# Design review: a minibinder against glia maturation factor

The surface of glia maturation factor covered by this binder combined a helix bearing a pair of methionines, the loop leading into that helix, and the target's N-terminal segment. The binder was a helical protein of 68 residues. All structures and outcomes described here came from computation, and none was measured in an experiment.

Target sequence: MSESLVVCDVDDDLVEKLKKFRFRKETNNAAIIMKIDKDKRLVVLDEEHESISPDELKEELPERQPRFIVYSYKYQHEDGRVSFPLCFIFSSPVGCKPEQQMMYAGSKNKLVQTAELTKVFEIRNTEDLTEEWLREKLGFFH

Starting binder: QPPEELMMEQVFMDEFLVFINETYALYKAGKINREDIRKRFQAYRRKHGLSEAVIQYLLNGFFKLIDQ

Predicted starting complex, target first:
Amino acid sequence: MSESLVVCDVDDDLVEKLKKFRFRKETNNAAIIMKIDKDKRLVVLDEEHESISPDELKEELPERQPRFIVYSYKYQHEDGRVSFPLCFIFSSPVGCKPEQQMMYAGSKNKLVQTAELTKVFEIRNTEDLTEEWLREKLGFFH
Amino acid sequence: QPPEELMMEQVFMDEFLVFINETYALYKAGKINREDIRKRFQAYRRKHGLSEAVIQYLLNGFFKLIDQ
């Protein structure tokens, strides 16, 4: 049972999956999409994608329900270097039910801490999730 | 150019979460009843310049969470 009105715990299996994801050695675009199970008051796995571009990821997100995402993006630098920055994306579209917005907003910080990630981005419309936007947020372009 | 609406929405949500956690704690402790909750939400609406439609939207969400 949660200790507060809006803060959900993170499912134990999901905690292990996030740990494994953070230390993965694969060199591809990969995503973990997570949701809140309202009845269990728990952040749980929604979908896993071993290979998914930012544009494809956008299409997997519900337009009127929130989601949390941990994403490994294959970043090709202008000088030819390749890196794989990890980021946390909170999709909180306008038009979601108020109780959902409250539960997700309230649970975000605990999940970010559990995932041990520092690059945290938010979108208020799923169509905002583009490769151009992501590259800008990662600090390499205007 | 900062996205002013987005920045205000983030600040609003952080402050609102503090407000509903405080309101819930008082309710759980038996110090306020449901009518007191409505009054607190109206005071919050006036303090933050929110429309009646917005505060009713938020109040309905709050009641759904506490009535589970």

At the start, binder helix 2 lay against target Leu5, Met102, Ala105 and Gly106, while helix 4 covered target Leu5 and much of the stretch from Cys96 to Met103. Each round made one mutation in the running best.

## Target Leu5 and its surroundings

Round 1 made L65Y in helix 4, where the leucine sat among target Leu5, Glu99, Met102 and Met103. The predicted effect was a far looser hold on the target. The variant could not be placed reliably, perhaps because the rigid phenol ring was too large for this mostly nonpolar site.

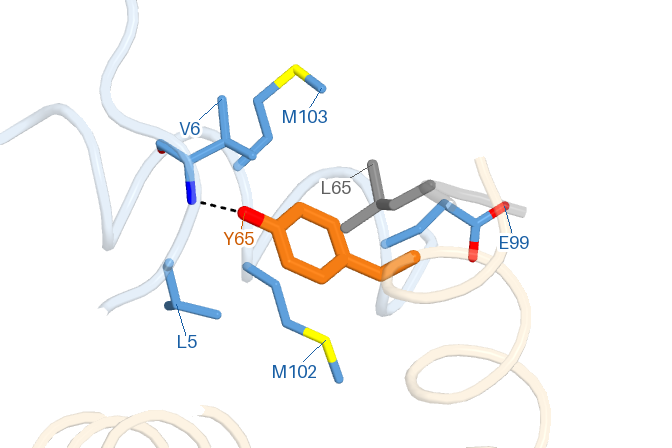
L65Y near target Leu5, Glu99, Met102 and Met103, with the old side chain gray, the new one orange and target residues blue. Only one of the repeated predictions is pictured each time, with dashes for its possible hydrogen bonds; the description keeps to bonds found in a majority of the models.

Round 2 made V11L at a binder loop position with no steady target contact. Judged against the running best, the variant's predicted hold was firmer, and V11L was carried forward. The leucine had no steady partner either, and binder Leu17 lost its contact with target Ala105, so the contacts did not explain the gain.

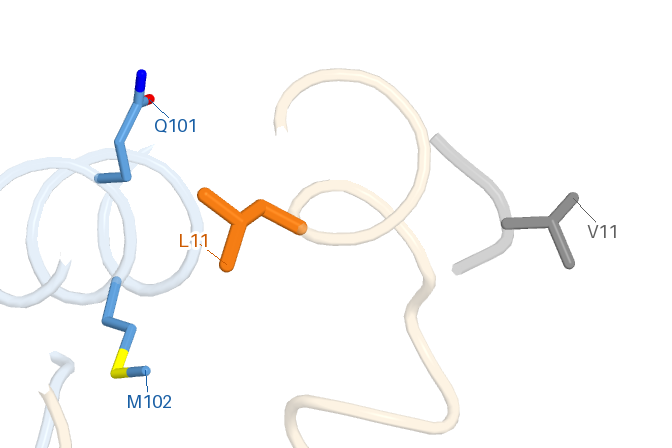
V11L near target Gln101 and Met102, with the earlier binder overlaid on the variant's pose.

Round 3 tried N21Y in helix 2, where the asparagine in the running best hydrogen-bonded to the backbone of target Leu5. Carrying it, the binder was greatly impaired in predicted binding. No dependable pose emerged. A long aromatic side chain probably could not reproduce the bond made by a short amide.

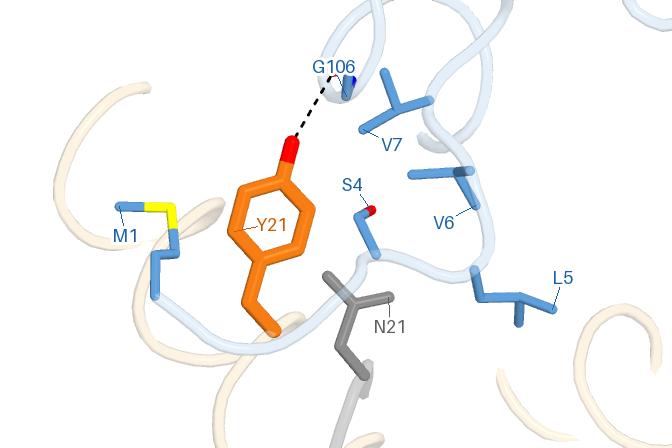
N21Y beside target Ser4, Leu5 and Val6.

## Helix 4 over Leu5 and the methionines

Round 4 made L65P, again replacing the leucine that touched target Leu5, Glu99, Met102 and Met103. Modeling suggested that this loosened binding greatly, and the binder's position became uncertain. Proline likely gave up the leucine's reach and also disturbed the helix, since it lacks a backbone amide hydrogen.

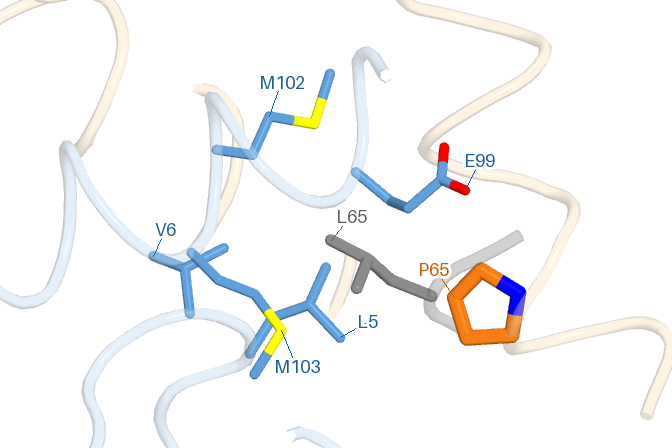
L65P overlaid on the earlier design's pose, with target Leu5, Met102 and Met103.

In round 5, L65V put a smaller hydrocarbon in place of that leucine. Computed affinity fell sharply, and no clear pose was found. Nonpolar character alone seemed insufficient: valine is shorter, and its branching near the backbone suits a helix less well.

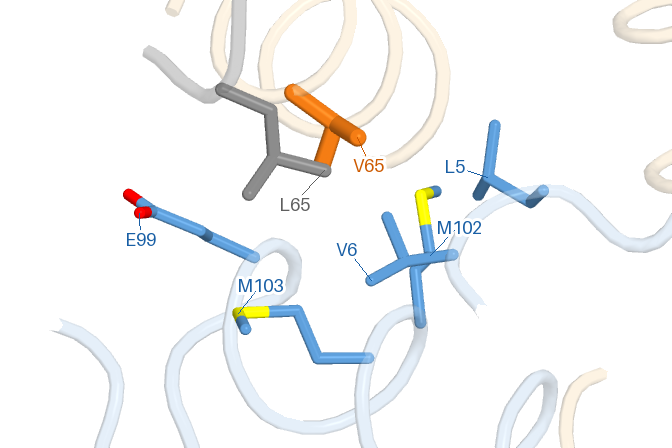
L65V with target Leu5, Glu99, Met102 and Met103.

Round 6 made F62S, removing a helix 4 ring that rested on target Leu5. The predicted result was a much looser hold. The variant had no well-defined placement, plausibly because a small hydroxyl side chain could not cover the target leucine.

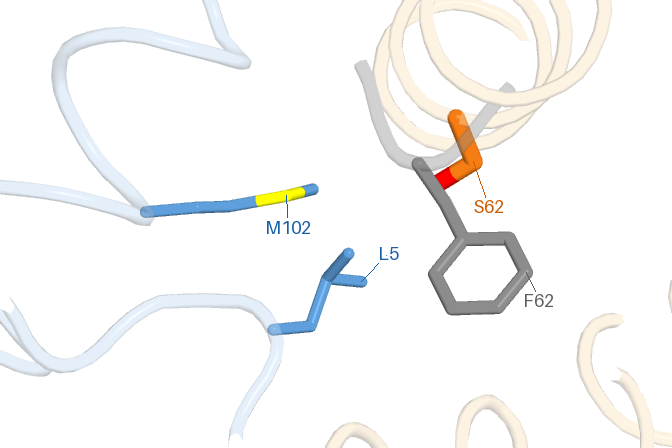
F62S overlaid on the earlier design's pose, with target Leu5 and Met102.

## The target loops flanking the helix

Round 7 introduced M8P in helix 1, where the methionine only grazed target Gln101 and Arg124. Against the running best, the modeled hold was far looser, with no trustworthy pose. Such light contacts hardly accounted for the loss, so disruption of helix 1 was the likelier cause.

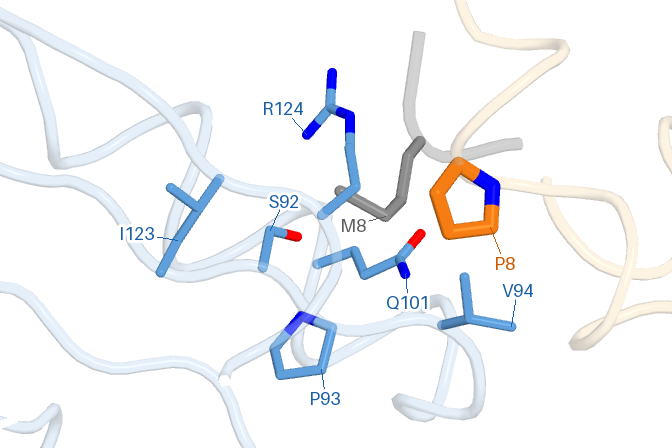
M8P near target Val94, Gln101 and Arg124.

Round 8 made Y57D in helix 4. The tyrosine had lain on target Pro98 and hydrogen-bonded to the backbone of target Cys96. With aspartate, the binder was severely impaired in predicted binding and could not be positioned with confidence. Aspartate was probably too short for either role, and its carboxylate cannot donate a hydrogen bond.

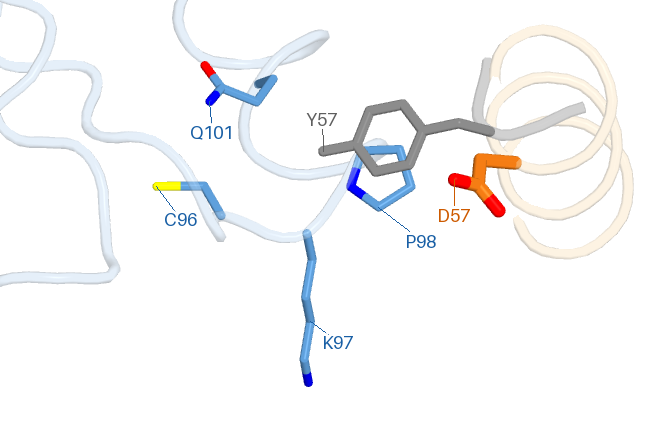
Y57D overlaid on the earlier design's pose, with target Cys96, Lys97 and Pro98.

Round 9 tried Y24F, removing the hydroxyl from a helix 2 residue that leaned on target Leu5. The modeled complex suggested essentially no change in binding, and the tyrosine stayed. Phenylalanine still met target Leu5 and also touched Glu3, implying that the ring sufficed at this stage.

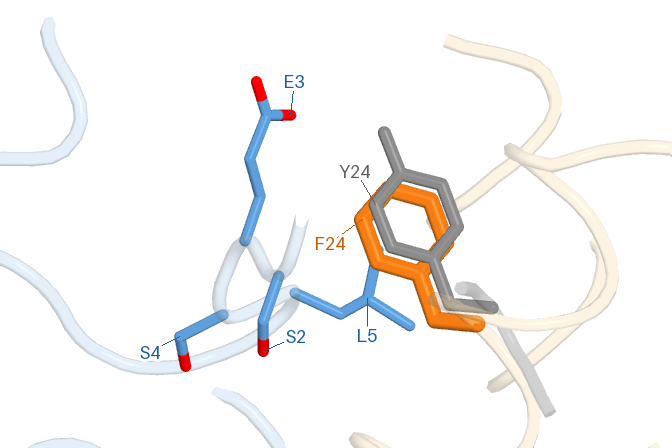
Y24F beside target Ser2, Glu3, Ser4 and Leu5.

In round 10, F12Q replaced a binder loop residue that had no consistent target contact. Predicted affinity rose, and the mutation was kept. Glutamine likewise made no lasting contact, although binder Leu17 regained target Ala105. A polar side chain may have suited the loop better, but any benefit at the interface appeared indirect.

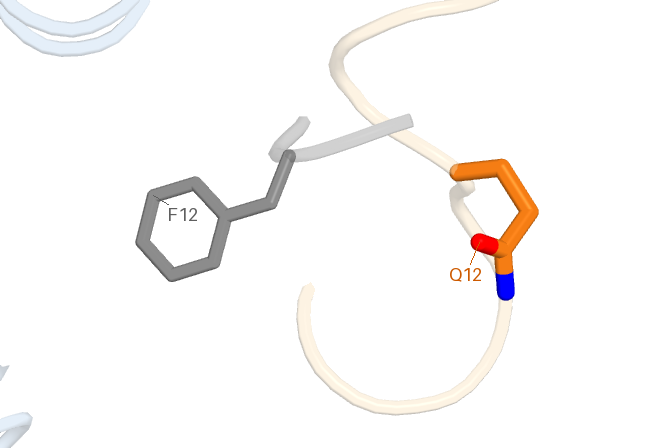
F12Q with the earlier binder overlaid on the variant's pose and no target residue near enough to draw.

Round 11 made M8W in helix 1, where the methionine by then rested against target Val94 and Arg124. The computed effect was a tighter hold, and this became the running best. Tryptophan lay against target Arg124, while binder Glu4 picked up target Val94 and a hydrogen bond to the Gly95 backbone. The broad indole, a common partner for arginine, may have helped seat helix 1.

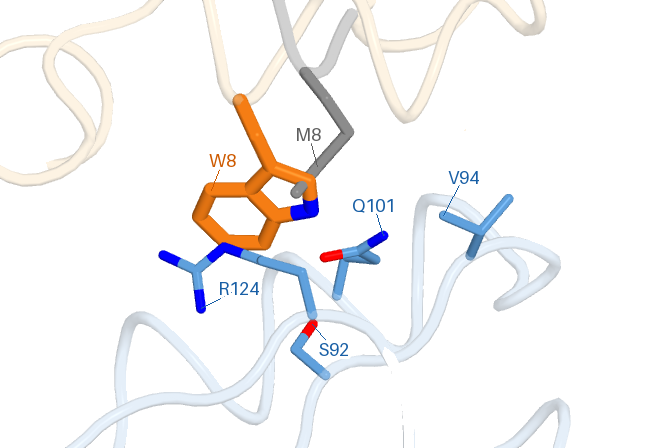
M8W with target Ser92, Val94, Gln101 and Arg124.

## The target helix and neighboring Val6

Round 12 made G61A in helix 4, where glycine just brushed target Pro98, Glu99 and Met102. Relative to the running best, the predicted hold was far looser. Alanine pressed against those same residues, but binder Tyr57 lost its hydrogen bond to target Cys96. The added methyl probably acted as a wedge where the helices needed to approach closely.

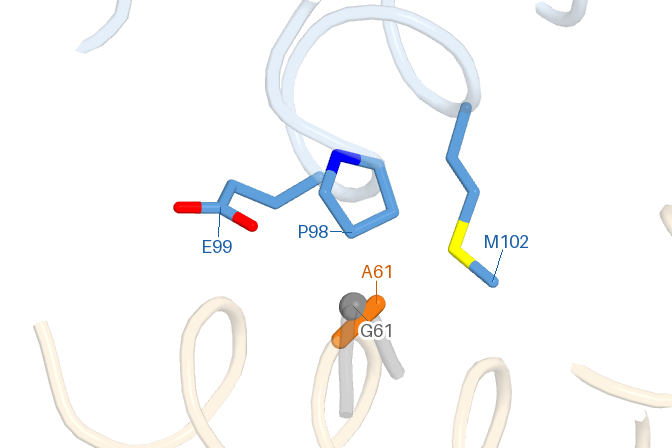
G61A facing target Pro98, Glu99 and Met102.

Round 13 tried I20Q in helix 2, whose isoleucine then touched target Val6. Carrying glutamine, the binder was expected to bind much more weakly, and its pose was unresolved. Burying a polar amide against this nonpolar surface was likely costly.

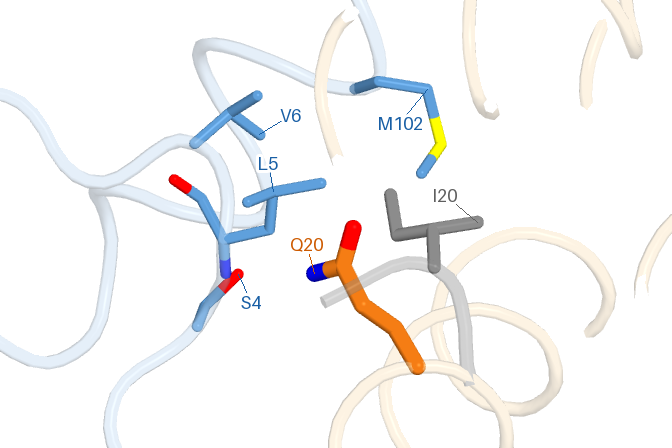
I20Q near target Leu5, Val6 and Met102.

Round 14 made M7F in helix 1, where methionine made glancing contact with target Gln101. The modeled complex pointed to looser binding, so the methionine remained. Phenylalanine actually sat more fully against Gln101, which left the loss unexplained by contacts.

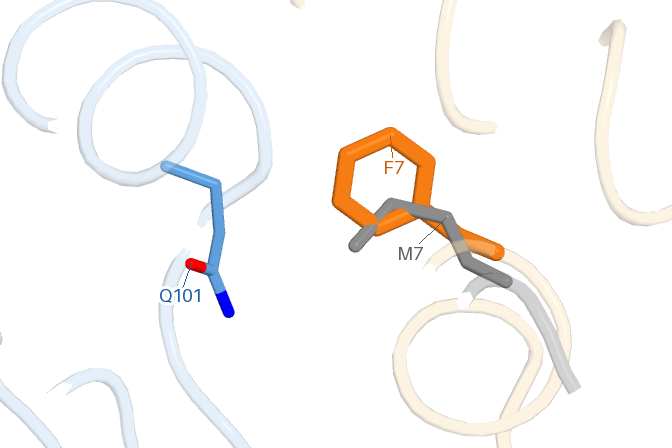
M7F beside target Gln101.

In round 15, L65K replaced the helix 4 leucine nestled among target Leu5, Glu99, Met102 and Met103. Predicted affinity dropped steeply, with no credible pose. Although target Glu99 offered an opposite charge, the site probably required leucine's shape and nonpolar surface together, which would also fit the tyrosine, proline and valine results.

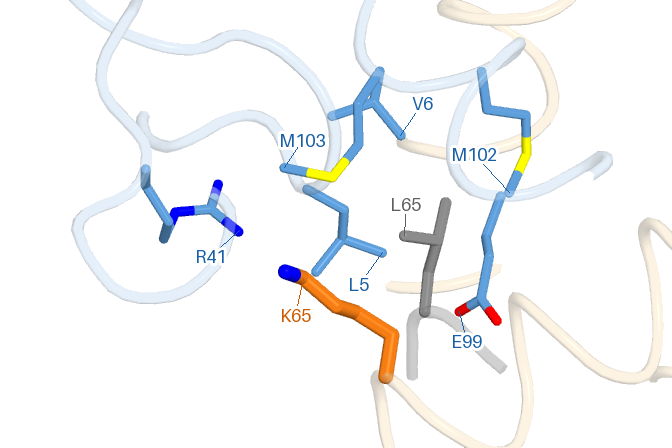
L65K with target Leu5, Arg41, Glu99, Met102 and Met103.

## From the target's N-terminus across to its strands

Round 16 made I66L in helix 4, where isoleucine bore on target Leu5. The predicted effect was a tighter hold, and I66L was carried forward. The new leucine only skimmed Leu5, but binder Tyr24 gained contacts with target Met1 and Ser4 and a hydrogen bond to the Ser2 backbone. The altered branching may have let the target's N-terminus settle against helix 2.

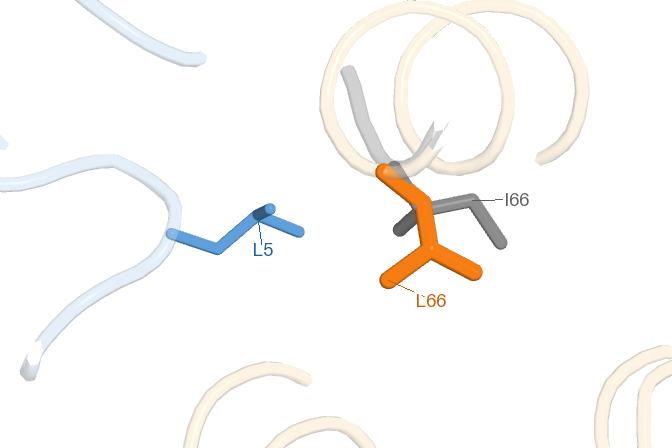
I66L beside target Leu5.

Round 17 tried Y57R, replacing the tyrosine that covered target Pro98 and bonded to the Cys96 backbone. Judged against the running best, the modeled hold was neither firmer nor looser, and tyrosine was retained. Arginine preserved both interactions and added a hydrogen bond to target Gln101. Elsewhere, binder Phe16, Leu17 and Leu58 gained contacts while Glu4, Ile20 and Phe62 lost some. Unlike aspartate, arginine apparently had the necessary reach and hydrogen-bond donors.

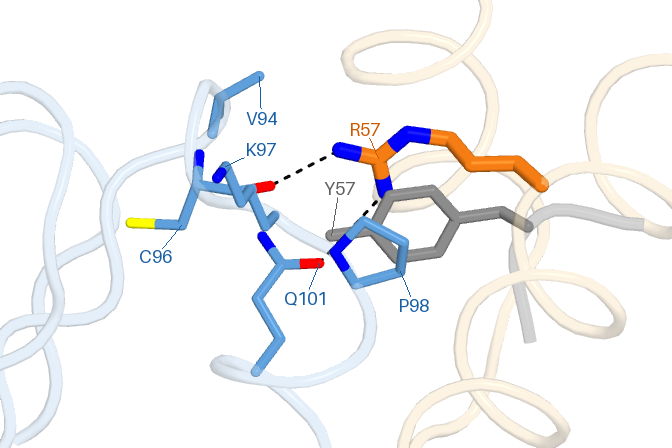
Y57R with target Cys96, Pro98 and Gln101.

Round 18 made W8P in helix 1, where tryptophan had come to span target Phe90, Ser92, Gln101 and Arg124. With proline, the binder was impaired in predicted binding. Position 8 no longer held steady contact, binder Glu4 lost its bond to target Gly95, and binder Glu5 and Ile20 also lost contacts. Gains at binder Pro2, Phe16 and Leu17 did not compensate. As in round 7, proline probably unsettled helix 1.

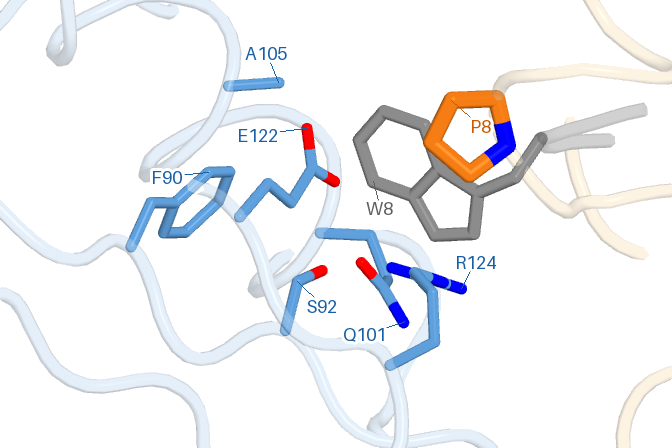
W8P near target Phe90, Ser92, Gln101 and Arg124.

Round 19 made L17N in helix 2, where leucine lay over target Gly106. The modeled complex suggested much looser binding. Asparagine touched target Ala105 and hydrogen-bonded to Glu122, but the pose shifted. Binder Phe16 and Leu58 gained target Met102, while binder Glu4 and Tyr24 lost their bonds to the target backbone and Tyr24 left target Met1. The new polar pairing may have drawn the binder out of a better alignment.

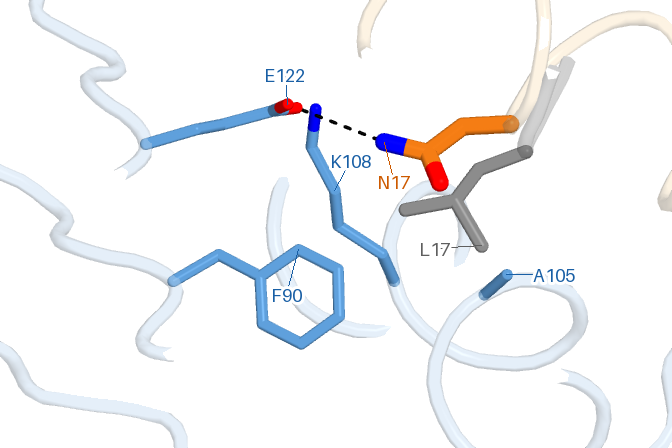
L17N with target Phe90, Ala105, Lys108 and Glu122, the earlier binder overlaid on the variant's pose.

## The whole interface

The best design overall was the one from round 16, carrying M8W, V11L, F12Q and I66L. It was predicted to bind far better than the start, and its interface was modeled with confidence.

Final binder: QPPEELMWEQLQMDEFLVFINETYALYKAGKINREDIRKRFQAYRRKHGLSEAVIQYLLNGFFKLLDQ

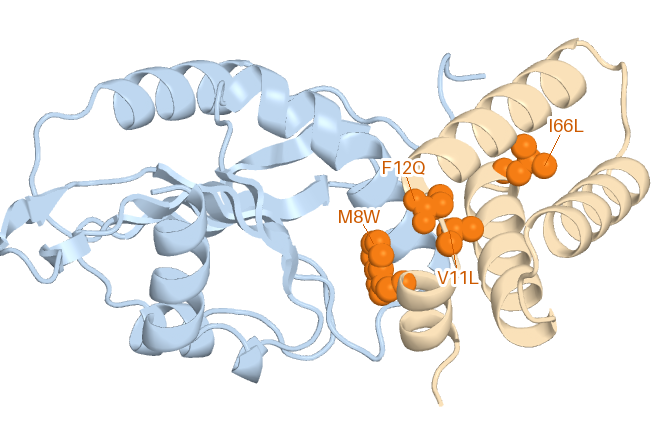
The final complex, with the target pale blue, the binder pale orange and side chains that differ from the start as orange spheres.

The predictions favored a nonpolar center over target Leu5, Val6, Met102 and Met103. On the binder, that meant leucine at 65, a large hydrophobe such as phenylalanine at 62, and isoleucine at 20, with leucine at 17 covering target Gly106. Glycine was preferred at binder position 61, where even alanine seemed too large.

Around that center, the favored design hydrogen-bonded to the backbone of target loops through binder Glu4, Tyr24, Lys28 and Tyr57. Binder position 57 suited a long hydrogen-bond donor, either tyrosine or arginine. Position 24 suited an aromatic ring, though phenylalanine was tested only before Tyr24 gained its backbone bond. Tryptophan was best at 8, against the target's strands. Leucine at 11 and 66 and glutamine at 12 helped despite little or no direct contact.

The predictions argued against proline at binder positions 8 and 65, the polar replacements tried at 17, 20, 62 and 65, a shorter hydrophobe at 65, aspartate at 57, and the aromatic rings tried at 7, 21 and 65. Extra contact at a mutated residue was a poor guide by itself, so each mutation was best judged by its modeled effect on the whole interface.